The target is a bacterial glycosyl transferase family 28 C-terminal domain-containing protein.

Target sequence: MVFVTIGNATQGFSRLLGAVDRLAGQGYFAGDPVLVQSGSNSNFPTAHCIQIPFLSMEGFLAKIIEADLVITHAGAGTLLHVLLAGKVPVVMPRRRKYGELIDDHQLELVEVLAVEGRIIPALEPADLPSAIARARRQLQYGKANPSSCLVSLVGKAIDDLIERAK

Starting minibinder: DIIDKLIKILKDLKEKYKDNKDYYVLLTLIYAFAKDFKNYYKDEDDEEAEKKIEEIYNYVKNNLVTDDITIEDLLDAIYLMSEYFWYF

A model of the two together, with the target as the first chain:
């Protein structure tokens, strides 16, 4: 299953939604179900994807775990949870120049995390085919890399959190 | 505005720690949470959100604007921010 999420920002992100739907229609996902958490973009028509506007936290985490491929915006909360699940997502940052956010802070986060090798950036729709191919090669040949500095640091915060809840 | 003050502090912290890779990555993540929050919050009149951002601001002001911050201090900030972002 392919899981696509664009978060809950009120600005449109049809640049990603449209590209994913086109790729699905071209057979790029080999008939695998493409599930899209579409947020405020639920009115954007898709022909080849299943849209779910919103998921509970439990539902969202379950889809990340179930997915063979995660394609996502660069929301900090979304990326945190995808990385904690040991997945290497394909990430398209929302951009100010396309009216997708108030500024380019998602691009900045992508730039920092791409240096860590924990995400595969796709800055434009044209980058998606190669980014998806990279993601599929990592899934096919590699296991999740648990030794990432970022994953270890965030994992410590999660452990401390669990202890505080007791 | 409290979110703008928080973003300013985080921006200054990112500059201060730009040569420490671990600190810079975590601070960039905290900064991105704050910016995502601002983008969402500008369209909401939400008392719970205002209370949460004030809590985060006070944590950052009291614990991250010092000379001896730890990775654990940064991870605590990430946790505080991640809980609210999830209400969307």
């Amino acid at each position: 299953m392919v899981f696509v999420t664009i978060g809950n920002a009120t600005q449109g992100f049809s640049r990603l939604l449209g590209a994913v739907d086109r790729l699905a229609g071209q057979g790029y996902f080999a008939g695998d179900p493409v599930l899209v958490q579409s947020g405020s973009n639920s009115n954007f028509p898709t022909a080849h994807c299943i849209q779910i506007p919103f998921l509970s936290m439990e539902g969202f985490l379950a889809k990340i775990i179930e997915a063979d491929l995660v394609i996502t915006h660069a929301g900090a909360g979304t990326l945190l949870h995808v990385l904690l699940a040991g997945k290497v997502p394909v990430v398209m940052p929302r951009r100010r120049k396309y009216g997708e956010l108030i500024d380019d802070h998602q691009l900045e986060l992508v730039e920092v995390l791409a240096v860590e090798g924990r995400i595969i950036p796709a800055l434009e729709p044209a980058d998606l085919p190669s980014a998806i191919a990279r993601a599929r090669r990592q899934l096919q040949y590699g296991k999740a890399n648990p030794s990432s500095c970022l994953v270890s640091l965030v994992g410590k915060a999660i452990d401390d959190l669990i202890e505080r809840a007791k | 505005d409290i979110i703008d003050k928080l973003i300013k502090i985080l921006k200054d912290l990112k500059e201060k720690y730009k040569d420490n890779k671990d600190y810079y990555v975590l601070l960039t993540l905290i900064y991105a949470f704050a910016k995502d929050f601002k983008n969402y919050y500008k369209d909401e009149d939400d008392e719970e959100a205002e209370k949460k951002i004030e809590e985060i601001y006070n944590y950052v002001k009291n614990n991250l604007v010092t000379d001896d911050i730890t990775i654990e201090d940064l991870l605590d900030a990430i946790y505080l921010m991640s809980e609210y972002f999830w209400y969307f």

All structures and binding changes here are computed predictions, not measurements.

What does T28S/L29R/F33R/Y79F do to the binder's predicted affinity? It lowers it sharply. In the starting binder, Thr28, Leu29 and Phe33 on helix 2 cover target Ala76, Gly77, Leu80, Leu109 and Val112, while Tyr79 meets target Leu161. The variant cannot be placed reliably, so its contacts are unknown, but two arginines probably suit this nonpolar patch poorly.

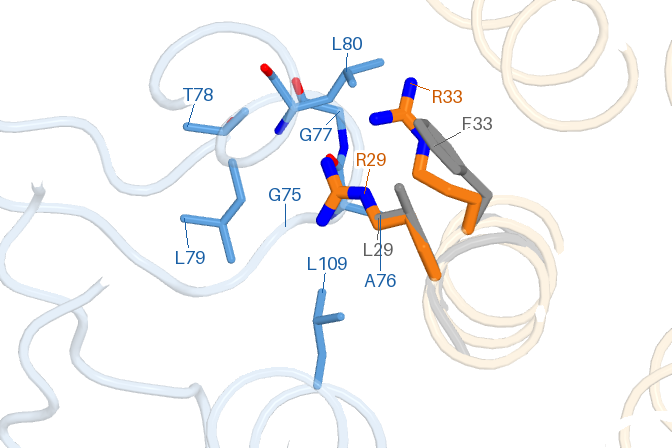
L29R/F33R laid onto the earlier pose near target Ala76, Leu80 and Leu109, with old side chains gray, new ones orange and target residues blue. Dashes in these pictures mark polar contacts in a single prediction; a bond that most other predictions lack is treated as absent in the text.

Does D36M weaken or strengthen the modelled association? It weakens it greatly. Asp36 on binder helix 2 hydrogen-bonds to target His105 and the backbone of Ala76. Methionine only rests against target Leu101 and His105, suggesting that nonpolar contact cannot replace those bonds.

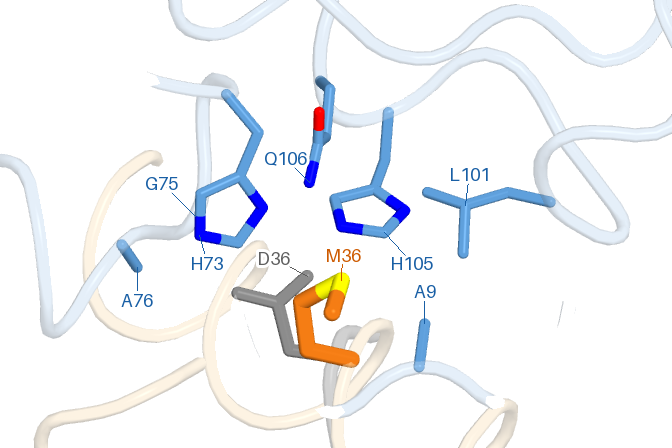
D36M among target Ala76, Leu101 and His105.

If we introduce K14T/V25A/F33Y/F88M, should we expect improvement? No, expect a decline. Binder position 14 loses its salt bridge to target Glu108, and Ala25 only grazes target Val112 and Leu150, which valine covered. Tyr33 keeps phenylalanine's partners, and position 88 remains loosely engaged. The shorter side chains at 14 and 25 are plausible causes, though neither is tested alone.

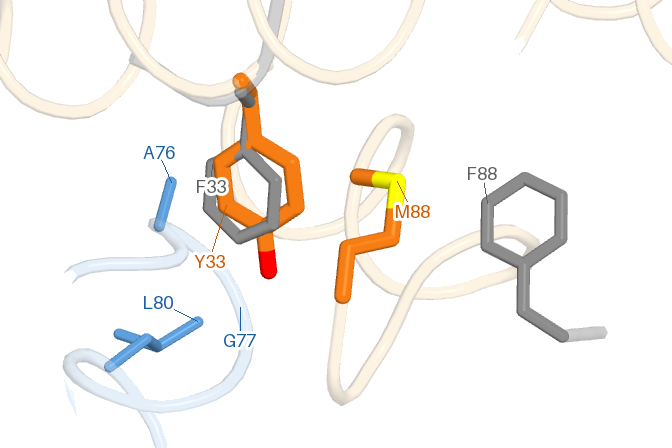
F88M/F33Y with target Ala76, Gly77 and Leu80, the old binder laid onto the new pose.

What does T28V/N39D/L75I/I78L do to computed affinity? It lowers it. Binder Val28 keeps threonine's contacts, but Asp39 loses asparagine's hydrogen bonds to target Gln11 and the Ile102 backbone, perhaps because it lacks the amide donor. On binder helix 4, Ile75 retains only target Ala157, and Leu78 slips off target Leu80.

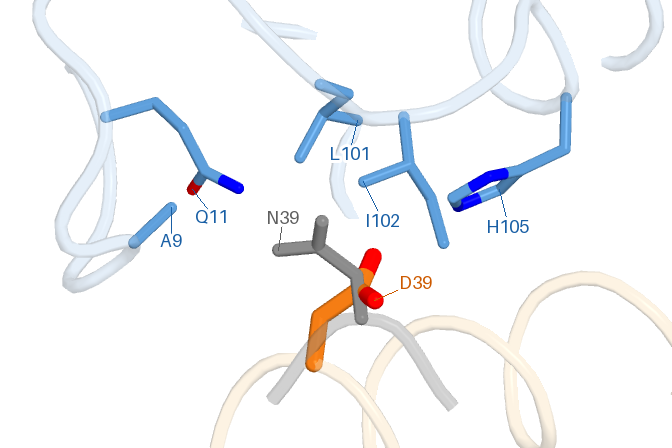
N39D near target Gln11, Leu101 and Ile102.

Does K35S/D36Y/K42F/L75D weaken or strengthen predicted binding? It weakens it. The binder gives up Lys35's salt bridge to target Asp103, Asp36's hydrogen bonds and Lys42's contact with target Ile102. Asp75 also brings a charge to where leucine lay against target Leu153. Any of these could contribute.

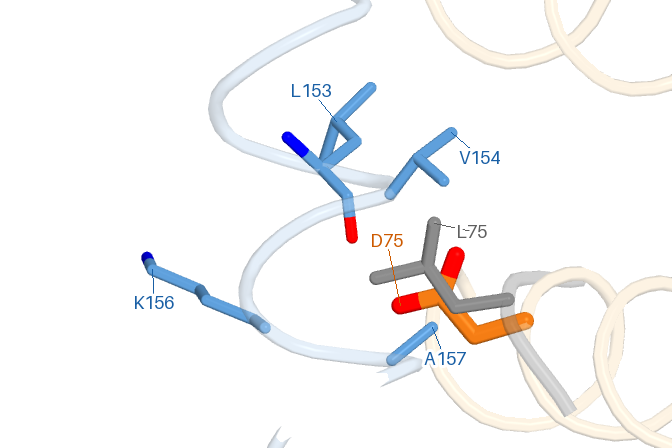
L75D beside target Leu153, Lys156 and Ala157.

Should we expect K35E/D36N/Y40W/E72R to improve the binder? No, expect a steep decline, with no trustworthy structure to explain it. Binder Glu35 might repel target Asp103, lysine's former partner, and Asn36 removes the charge from a hydrogen-bonding position. The replaced Tyr40 only brushed target Asn8, while Glu72 lay against target Lys156.

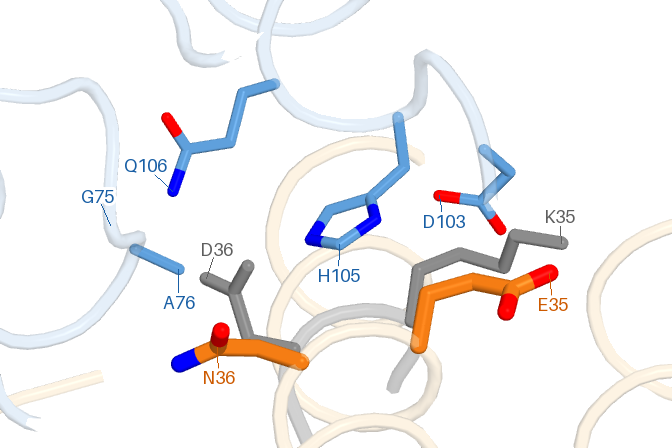
D36N/K35E near target Ala76, Asp103 and His105.

What does W86G do to predicted affinity? It raises it, and this variant becomes the running best. Trp86, in the binder's C-terminal loop, lay against target Ser56, Met57 and Phe60. Glycine makes little contact, but binder Tyr87 now reaches target Met57 and binder Tyr40 settles against target Asn8. Although a few contacts elsewhere disappear, a smaller, more flexible residue may let the tail fit better.

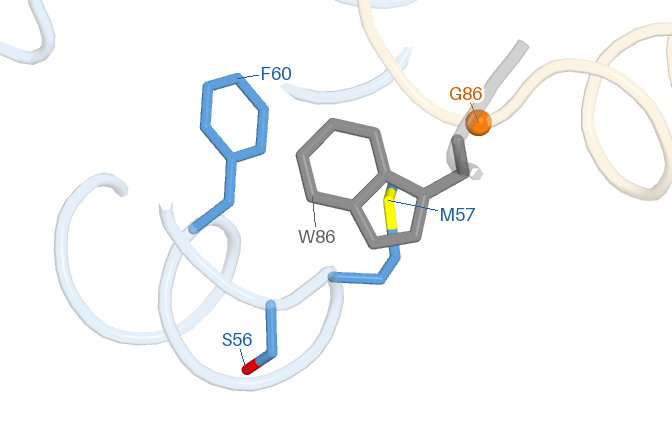
W86G beside target Ser56, Met57 and Phe60.

Does adding A32S weaken or strengthen the modelled association? It does neither, so the running best stays. Serine on binder helix 2 touches target Leu109 just as alanine does, and the added hydroxyl appears to be tolerated.

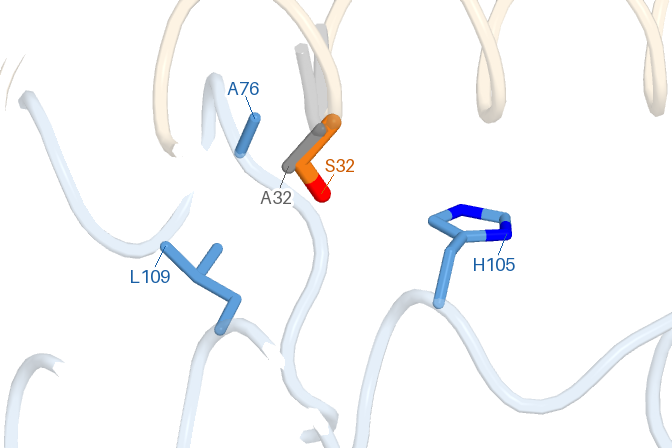
A32S near target Ala76, His105 and Leu109.

If we introduce K35T/N39Y/K42S/Y79I, should we expect improvement? No, expect a decline. Binder Thr35 cannot form lysine's salt bridge to target Asp103, and Tyr39 touches target Ile102 but loses the hydrogen bond to Gln11. Position 42 had little contact to lose, and Ile79 still meets target Leu161, so the missing polar bonds are the likelier cause.

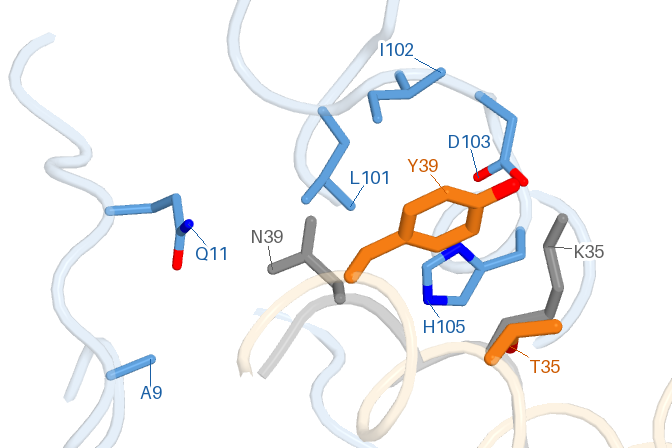
N39Y/K35T near target Gln11, Ile102 and Asp103.

What does K21F/L75F/I78R/S82N do to computed affinity? It lowers it substantially. Binder Phe21 trades a salt bridge with target Glu116 for contact with target Val115 and Leu150. Arg78 puts a charge beside target Leu80 and loses isoleucine's close fit there. Phe75 keeps leucine's partners and Asn82 gains contact with target Leu80, which points tentatively to positions 21 and 78.

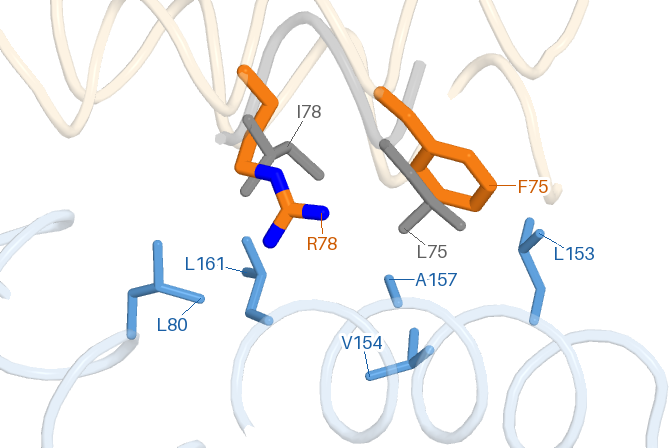
L75F/I78R among target Leu80, Leu153, Ala157 and Leu161.

Does T28V/A32S/Y79A/F88L weaken or strengthen predicted binding? It strengthens it, and all four mutations join W86G in the running best. Binder Val28 adds target Glu108 to its contacts with Leu109 and Val112, while Ser32 stays on Leu109. Ala79 touches target Ile158 as well as Leu161, perhaps because less bulk lets helix 4 sit closer. The backbone at binder position 88 now bonds to target Asn8 instead of His73, and binder Ser82 gains a hydrogen bond to target His81. No single mutation can take the credit: A32S was neutral alone, and T28V also appeared in a losing combination.

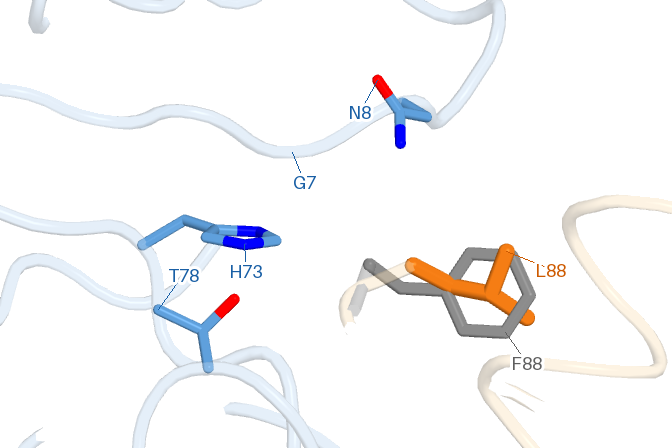
F88L near target Gly7, Asn8 and His73.

Should we expect V28L to improve the binder? No, expect a decline. Leucine touches the same target residues as valine, Glu108, Leu109 and Val112, but binder Lys14, Tyr24 and Val25 each lose a contact. The longer side chain may disturb how its neighbours sit.

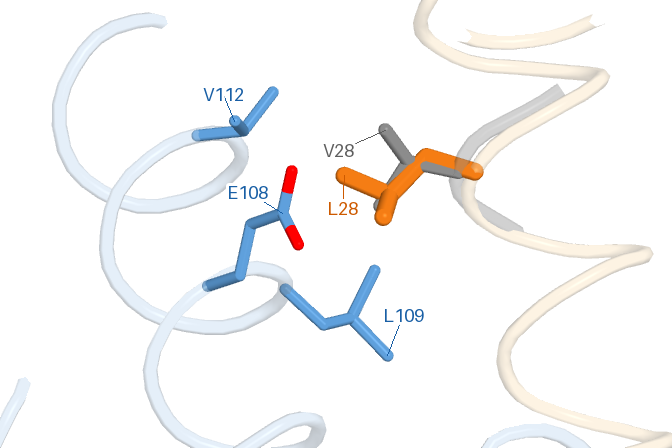
V28L against target Glu108, Leu109 and Val112.

What does K14Y/V28F/L29V/K35R do to predicted affinity? It lowers it sharply, and the binder shifts on the target. Binder Tyr14 loses the salt bridge to target Glu108, although Arg35 pairs with both Glu108 and Asp103. Phe28 keeps valine's partners, while Val29 loses target Leu109 and hardly reaches Ala76. More bulk at 28 and less at 29 may together unseat helix 2.

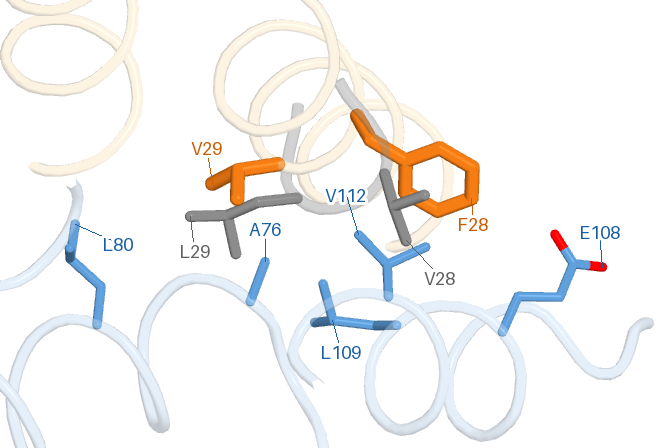
V28F/L29V near target Ala76, Leu109 and Val112.

Does L29P/Y31Q/L75N/A79R weaken or strengthen the modelled association? It weakens it greatly, again shifting the binder. Binder Pro29 loses target Ala76 and probably distorts helix 2, while Gln31 gives up only a faint contact with target Glu108. Polar Asn75 and charged Arg79 leave the nonpolar target stretch from Leu153 to Leu161 that leucine and alanine occupied.

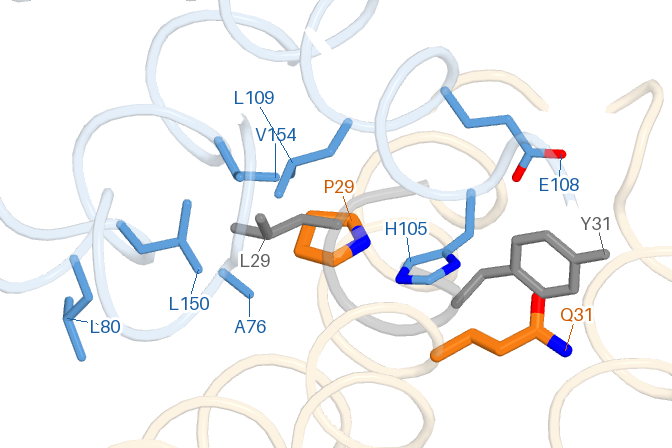
L29P/Y31Q near target Ala76, Glu108 and Leu109.

If we introduce I78V, should we expect improvement? No, expect no meaningful change, so Ile78 stays. Valine on binder helix 4 touches target Leu80 and Val154 more lightly, while binder Glu83 and Leu88 gain contacts that may compensate.

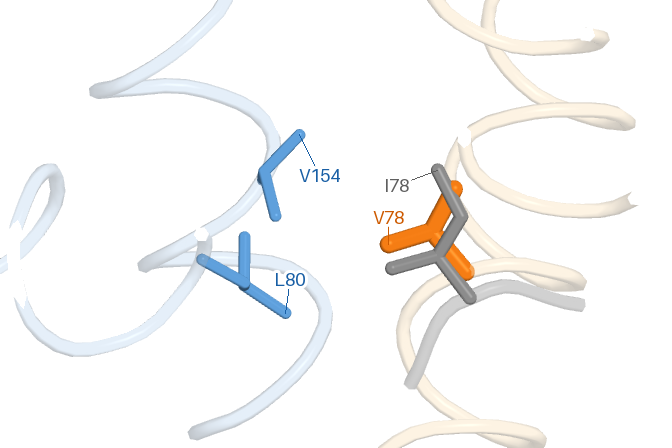
I78V beside target Leu80 and Val154.

The best design overall carries T28V/A32S/Y79A/W86G/F88L. It has a confidently modelled interface and is predicted to bind far better than the starting binder.

Final sequence: DIIDKLIKILKDLKEKYKDNKDYYVLLVLIYSFAKDFKNYYKDEDDEEAEKKIEEIYNYVKNNLVTDDITIEDLLDAIALMSEYFGYL

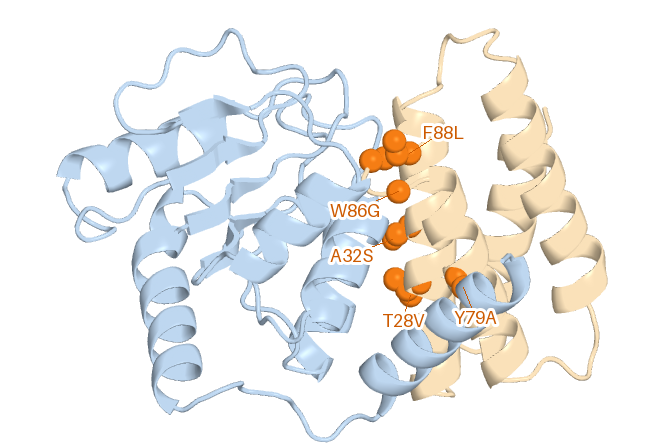
The final complex, with the target pale blue, the binder pale orange and side chains that differ from the start as orange spheres.

What does this target want from a binder? The predictions favor a close-fitting nonpolar face on helix 2, with Val25, Val28, Leu29 and Phe33 covering target Ala76, Leu80, Leu109, Val112 and Leu150, and alanine or serine at 32. On helix 4, they favor Leu75, isoleucine or valine at 78, and Ala79 against target Leu80 and the Leu153 to Leu161 stretch. Around this core, they favor binder Lys14, Lys21 and Lys35 facing the target's acidic Glu108, Glu116 and Asp103, with Asp36 and Asn39 supplying hydrogen bonds. In the binder's tail, they favor Gly86, alongside Tyr87 against target Leu55 and Phe60 and a Leu88 backbone bond to target Asn8.

The single mutations argue against methionine at binder position 36, leucine at 28 and a return to tryptophan at 86. Less certainly, the combinations argue against any loss of Asp36 or Asn39, charges in the nonpolar core, proline in helix 2 and removal of the flanking lysines.